Researcher: The target is a DUF4248 domain-containing protein from Marinilabilia, possibly just one domain of it.

Target sequence: MEVKIKGCVPKSLFARMYMREGVYARPVEAFTRMLKESREVMDKLRAAGYAPTHKTLTPKQAQIVIDHFGLPDIDSPETKKYFSCSTTVTPSKS

Starting nanobody: EVQLVESGGGVVQPGGSLRLSCVASRIGYILDIVAWYRQTPGNQRDWLATITHRGSSSYADSVKGRFTVSRDNAKNTVYLQMNSLRPEDTALYYCRDLPAGYWGQGTLVTVSS

Co-folded model of the target and the binder:
């Protein structure tokens, strides 16, 4: 399954997609710490213009996160605004 | 505070295989997004693989095709299957629950003839 990122994604949404509900008191901070402590992904994110204080991720930055941490939970209606899934492995612009 | 516990390390010959396990020290704690790292003396911990709670996985290029991360939610356990091991895979292997920031103590893997 291939995921296409339609536009800039709120970091708060990404945090909720990765962080189990009700477990983390401050899920955005937990997500941001996870990024900061992942040297390899942080190097790529900084080269793509990311800073920890940013509240959104560009499509390039979001893809970098997914490539490192795996596909997050994209099944909710809220996520459909920002992601689409391809049922084929047909090359497309993303 | 929760601590993770790795097991399954040991001494193997080049070309051999090992399966590492990662569990939580506290009964009832559900492992979340888990990543595997390894560390050689004098170096930083290097990321190897990550698995989400739903089973989606990612790999560093250095281990892609040789290592497989998996999970068994009934046992609340995450595994790292390491195949085609090489001497350069010798390291202390750690698992980490990424959202919570918990680490294990590490399990030693030695690949030597």
């Amino acid at each position: 399954m291939e995921v296409k990122i339609k536009g800039c994604v709120p970091k708060s949404l990404f945090a909720r997609m990765y962080m189990r509900e009700g477990v983390y008191a401050r899920p955005v901070e937990a997500f941001t710490r996870m990024l900061k402590e992942s040297r390899e992904v942080m190097d790529k994110l900084r080269a793509a213009g990311y800073a920890p204080t940013h509240k959104t991720l560009t499509p390039k930055q979001a893809q970098i996160v997914i490539d490192h941490f795996g596909l997050p939970d994209i099944d909710s209606p809220e996520t459909k605004k920002y992601f689409s899934c391809s049922t084929t492995v047909t090359p497309s612009k993303s | 505070e929760v601590q993770l516990v790795e097991s399954g390390g040991g001494v193997v010959q080049p070309g051999g295989s090992l399966r590492l396990s990662c569990v939580a020290s506290r009964i009832g704690y559900i492992l979340d997004i888990v990543a595997w790292y390894r560390q050689t003396p004098g170096n930083q911990r290097d990321w190897l693989a990550t698995i989400t709670h739903r089973g989606s996985s990612s790999y560093a290029d250095s281990v892609k095709g040789r290592f497989t991360v998996s999970r068994d939610n009934a046992k609340n356990t995450v595994y790292l299957q390491m195949n085609s091991l090489r001497p350069e895979d010798t390291a202390l292997y750690y698992c980490r629950d990424l959202p919570a920031g918990y680490w294990g103590q590490g399990t030693l893997v030695t690949v030597s003839s």

How does the nanobody sit?

Modeller: All structures and outcomes here come from computed models of the complex, not from measurement. Numbering runs sequentially along each chain, without an antibody scheme.

The binder's I33 in CDR1 touches target Y18, while L98 and P99 in CDR3 cover target M19, Y24, M34 and F69. CDR2 hydrogen-bonds to the target backbone between D67 and L71, and framework residues 44 to 47 meet target R39, E40 and H68. Salt bridges join binder D32, D46, R54 and R96 to target R20, R39, D73 and E37, respectively.

Researcher: What does I30S in CDR1 do?

Modeller: It is predicted to be beneficial, and this variant becomes the incumbent. Isoleucine lies against target R20 and hydrogen-bonds to it through the backbone, whereas serine only grazes it. Elsewhere, binder W47 gains contact with target E40, and binder R96 bonds to target E37's backbone. The smaller residue may let the binder settle better, though local contacts don't explain the gain.

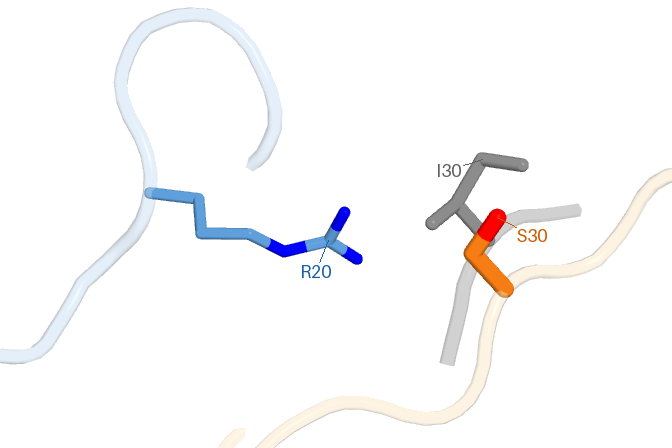
I30S beside target R20, with the old side chain gray, the new one orange and target residues blue. Here and below, any dashes link polar atoms that lie close in one sampled model; the description keeps to bonds found in a majority of the models.

Researcher: And D32K, in the same loop?

Modeller: That is predicted to be strongly deleterious. Aspartate forms a salt bridge with target R20 and a hydrogen bond with target Y24. With lysine, no reliable binding arrangement emerges, plausibly because attraction to R20 becomes repulsion.

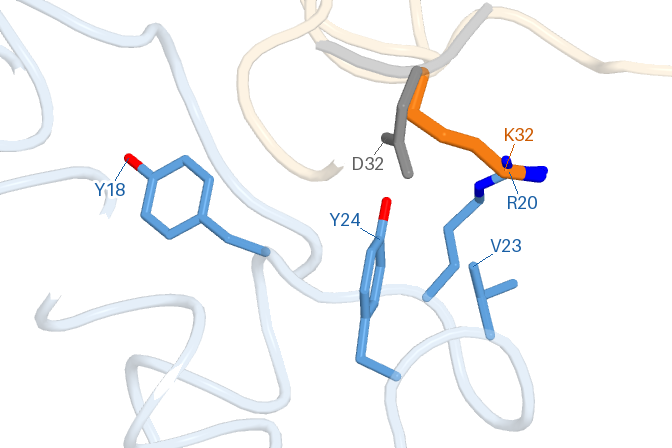
D32K laid onto the earlier design's pose, near target R20, V23 and Y24.

Researcher: What about D32W with P99F in CDR3?

Modeller: The prediction is strongly deleterious, with the binder's placement left uncertain. Tryptophan cannot keep aspartate's salt bridge to target R20, and phenylalanine may crowd proline's spot against target M19, Y24 and M34. Either substitution could be responsible.

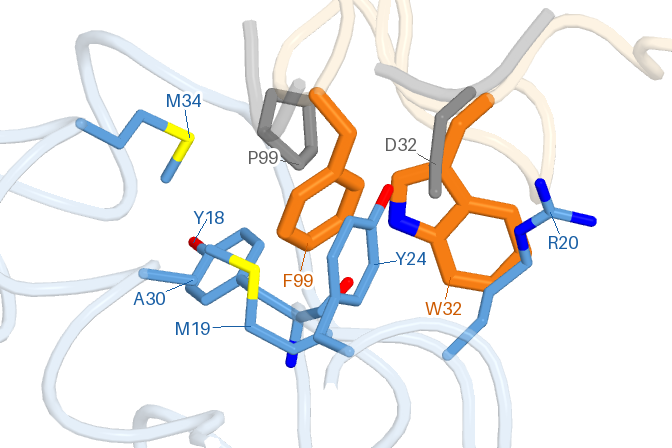
D32W and P99F laid onto the earlier design's pose, near target M19, R20, Y24 and M34.

Researcher: How do T52N and S58G fare in CDR2?

Modeller: Together they are predicted to be beneficial, and both join I30S in the incumbent. Threonine 52 simply rests against target G70, while asparagine's amide hydrogen-bonds to the backbone of target F69 and L71. Glycine gives up serine's bonds to the target backbone at I66, D67 and G70, keeping only faint contact. The loop may fit the backbone better this way, but neither substitution can take the credit alone.

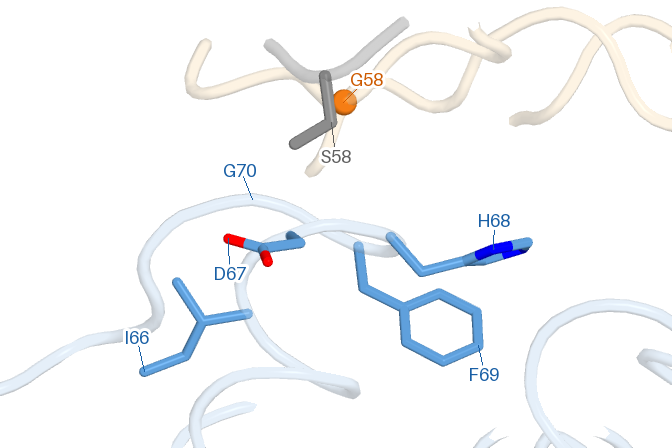
S58G beside target residues I66 to G70.

Researcher: Suppose G58Y comes with L98I in CDR3?

Modeller: This variant is predicted to be strongly deleterious, and it has no dependable docked position. Tyrosine may not fit where glycine skims target D67, H68 and G70. Isoleucine, branching nearer the backbone, could also spoil leucine's fit against target M34 and F69.

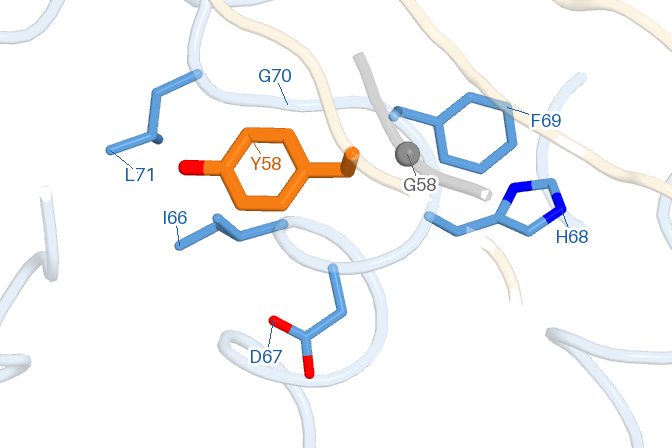
G58Y beside target residues I66 to L71.

Researcher: What about G58T alone?

Modeller: It is predicted to be deleterious. Threonine presses against target D67 and H68 and bonds to H68's backbone, while binder D32 loses its hydrogen bond to target Y24. The added bulk may nudge the binder, at a cost that outweighs the new contacts.

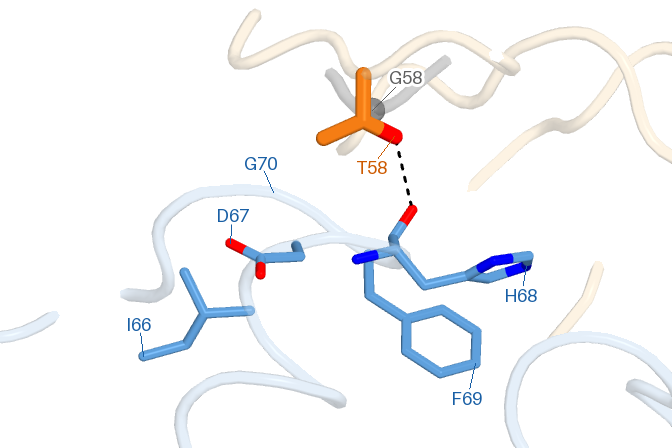
G58T beside target D67, H68 and G70.

Researcher: And G58A?

Modeller: The predicted effect is neutral, so the incumbent keeps glycine. Alanine's methyl touches target H68, while binder W47 loses its hydrogen bond to that residue. There seems to be room for a methyl, but no net reward.

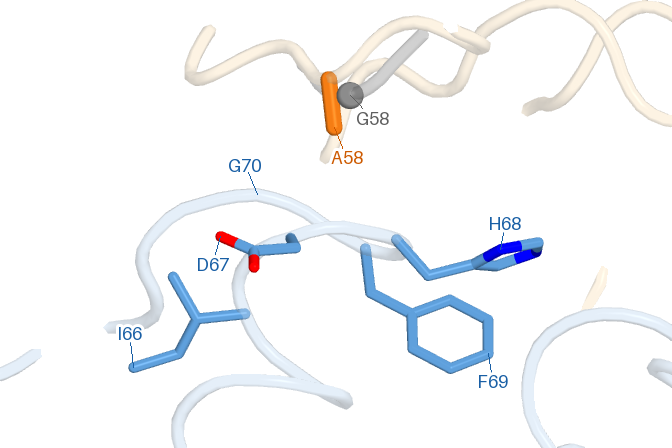
G58A beside target D67, H68 and G70.

Researcher: What happens with H53F in CDR2 and R96E in CDR3?

Modeller: The pair is predicted to be deleterious. Phenylalanine lies against target R20 just as histidine does. Glutamate replaces arginine's salt bridge to target E37 with two neighbouring negative charges, the likelier cause, though it is not isolated.

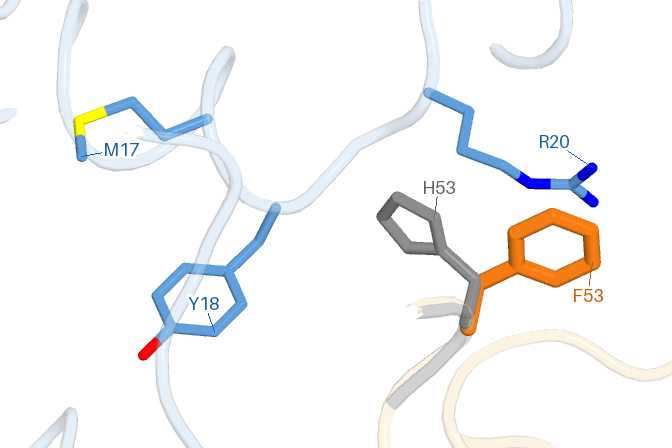
H53F beside target M17, Y18 and R20.

Researcher: How does P99W do?

Modeller: It is deleterious in the prediction. Tryptophan keeps proline's contacts with target M19 and Y24, loses M34, and reaches Y18, A30 and F31. Despite touching more, the large ring probably fits this hydrophobic patch less well.

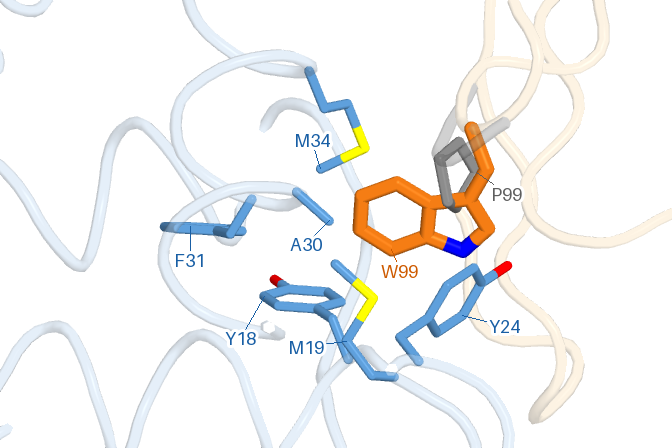
P99W among target Y18, M19, Y24, A30, F31 and M34.

Researcher: And T50L with S56I, both in CDR2?

Modeller: A strongly deleterious effect is predicted. Threonine and serine hydrogen-bond to the backbone of target H68 and L71, respectively, which hydrocarbon side chains cannot do. Leucine instead meets target M34 and F69, and isoleucine meets G70 and P72. The binder shifts, and its Q44 and R45 lose contacts with target R39. This stretch of backbone appears to prefer small polar partners.

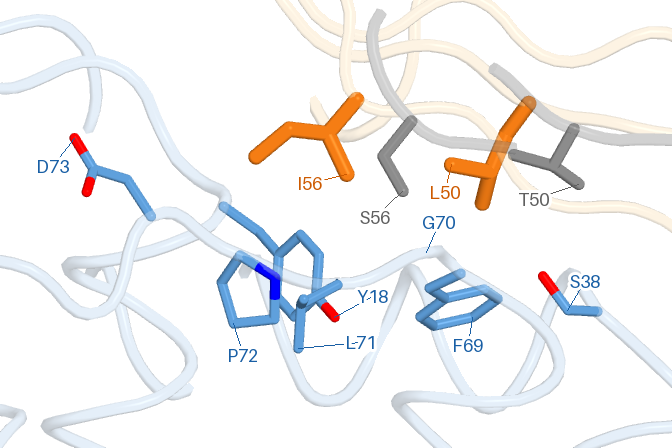
T50L and S56I near target F69, G70, L71 and P72.

Researcher: What of S57T with G58S?

Modeller: That variant is predicted to be deleterious. Position 57 goes from brushing target G70 to having no consistent contact. Serine 58 touches target H68 and regains bonds to the backbone of D67 and G70, yet these don't offset whatever the pair costs. The contacts leave the loss unexplained.

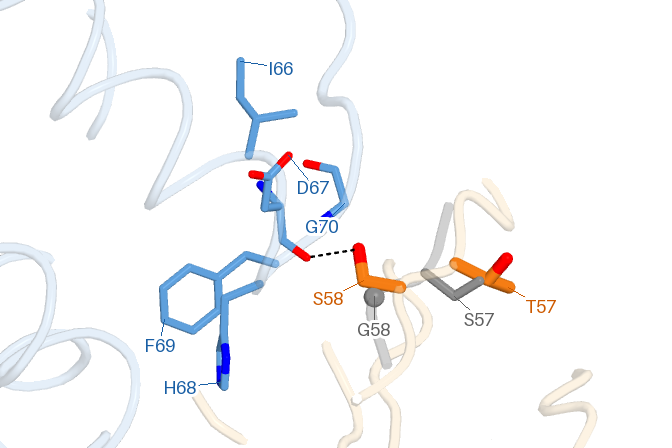
S57T and G58S near target residues I66 to G70.

Researcher: How about L98I with P99R?

Modeller: They are predicted to be strongly deleterious. The binder moves, and isoleucine trades leucine's contacts with target M34 and F69 for a backbone hydrogen bond to Y24. Arginine leaves proline's hydrophobic patch and forms a salt bridge with target D73, but also lies near the positive R20. Binder I33 loses target Y18 and M34. The new polar bonds apparently cannot replace that hydrophobic contact.

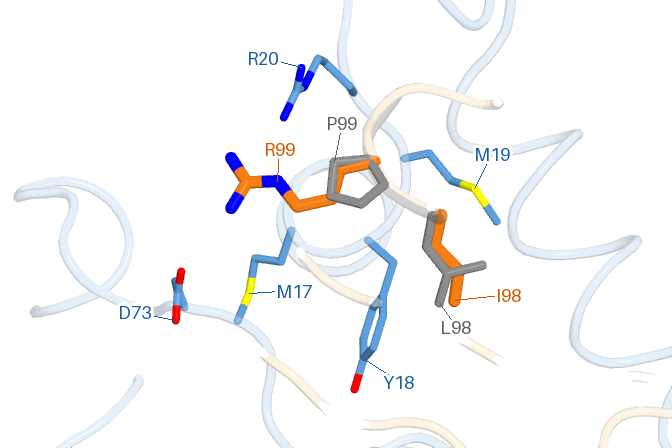
L98I and P99R near target Y18, R20 and D73, with the old binder laid onto the new pose.

Researcher: What does I33F do in CDR1?

Modeller: This single substitution is predicted to be strongly deleterious. Phenylalanine keeps isoleucine's contacts with target Y18 and M34 and adds M19 and F69. However, binder P99 loses target M34 and binder W47 loses contact with target E40, suggesting that the ring wedges its neighbours away.

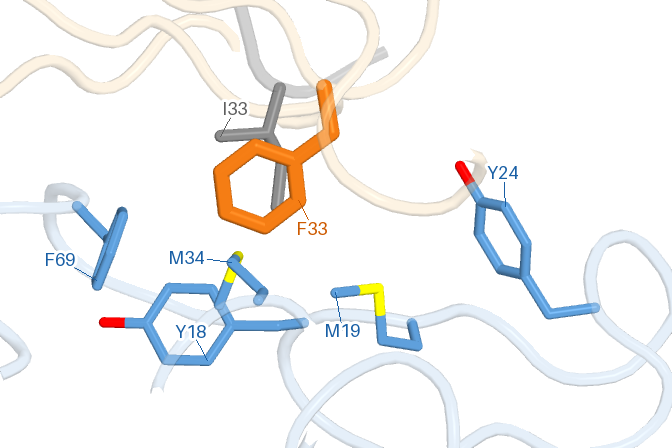
I33F among target Y18, M19, M34 and F69.

Researcher: And P99I?

Modeller: It is predicted to be neutral, and proline stays. Isoleucine retains target M19 and Y24 but not M34, and binder S56 loses its bond to target L71's backbone. A modest aliphatic residue seems sufficient here.

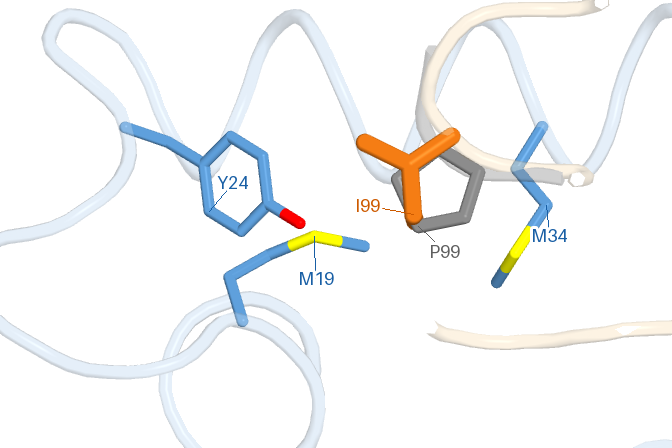
P99I beside target M19, Y24 and M34.

Researcher: What about D32E?

Modeller: The substitution is predicted to be beneficial, and it enters the incumbent. Glutamate keeps the salt bridge to target R20 and lies against V23 and Y24, in place of aspartate's hydrogen bond to Y24. Binder I33 also gains target M19. The extra methylene probably improves the fit while preserving the charge pairing.

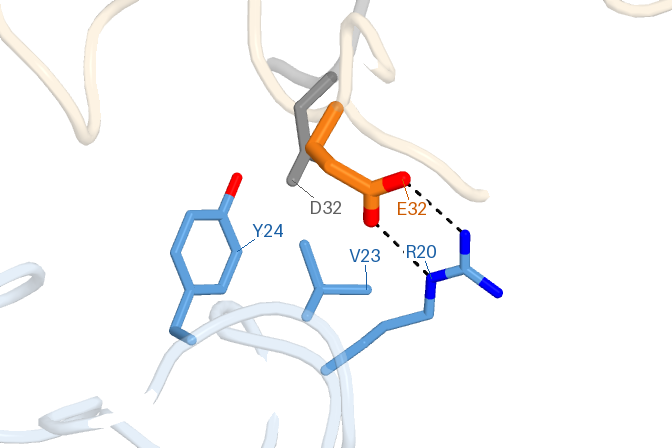
D32E beside target R20, V23 and Y24.

Researcher: And I33Q with L98K?

Modeller: The prediction for this pair is strongly deleterious. Glutamine only skims target Y18, M19 and M34, where isoleucine sits snugly, and lysine leaves target M34 and F69 for Y24. The binder shifts, and its W47 loses hold of target E40. Polar side chains probably suit this greasy surface poorly, though their separate effects are unknown.

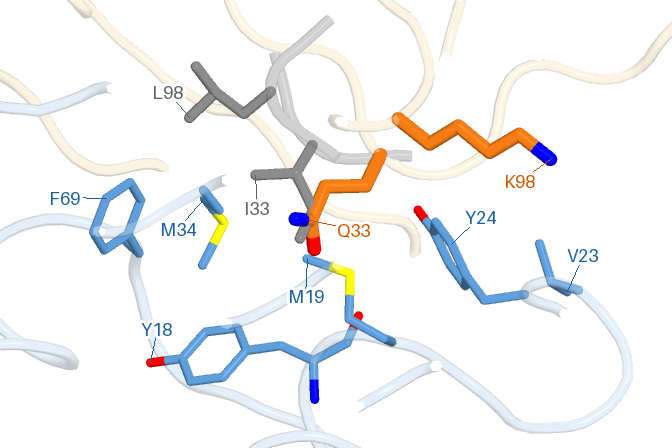
I33Q and L98K near target Y18, M19, Y24, M34 and F69.

Researcher: Which design comes out best overall?

Modeller: The one carrying I30S, D32E, T52N and S58G. It is predicted to be a large improvement on the start, with a confidently modelled interface.

Final sequence: EVQLVESGGGVVQPGGSLRLSCVASRIGYSLEIVAWYRQTPGNQRDWLATINHRGSSGYADSVKGRFTVSRDNAKNTVYLQMNSLRPEDTALYYCRDLPAGYWGQGTLVTVSS

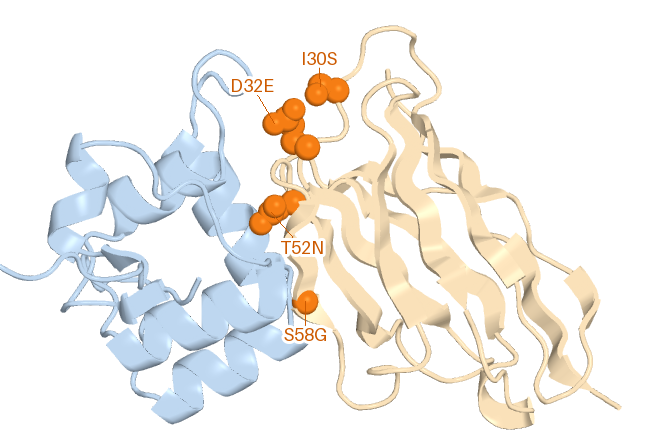
The final complex, with the target pale blue, the binder pale orange and side chains that differ from the start as orange spheres.

Researcher: So what does this target want from a binder?

Modeller: The predictions favor moderately sized aliphatic side chains over target Y18, M19, Y24, M34 and F69: isoleucine at binder position 33, leucine at 98, and proline or isoleucine at 99. Around that patch they favor complementary charges, with glutamate at 32 facing target R20 and arginine at 96 facing target E37. Binder R54 and D46 also pair with target D73 and R39, though no variant tests them.

Along the target backbone from D67 to L71, they favor small polar residues, namely binder T50, N52 and S56, with glycine or alanine at 58. Serine is preferred to isoleucine at 30.

They disfavor aromatic bulk at 33 and 99, like charges facing R20 or E37, and polar residues on the hydrophobic patch, although some of that evidence comes from paired substitutions. Extra contacts alone do not make a better predicted binder.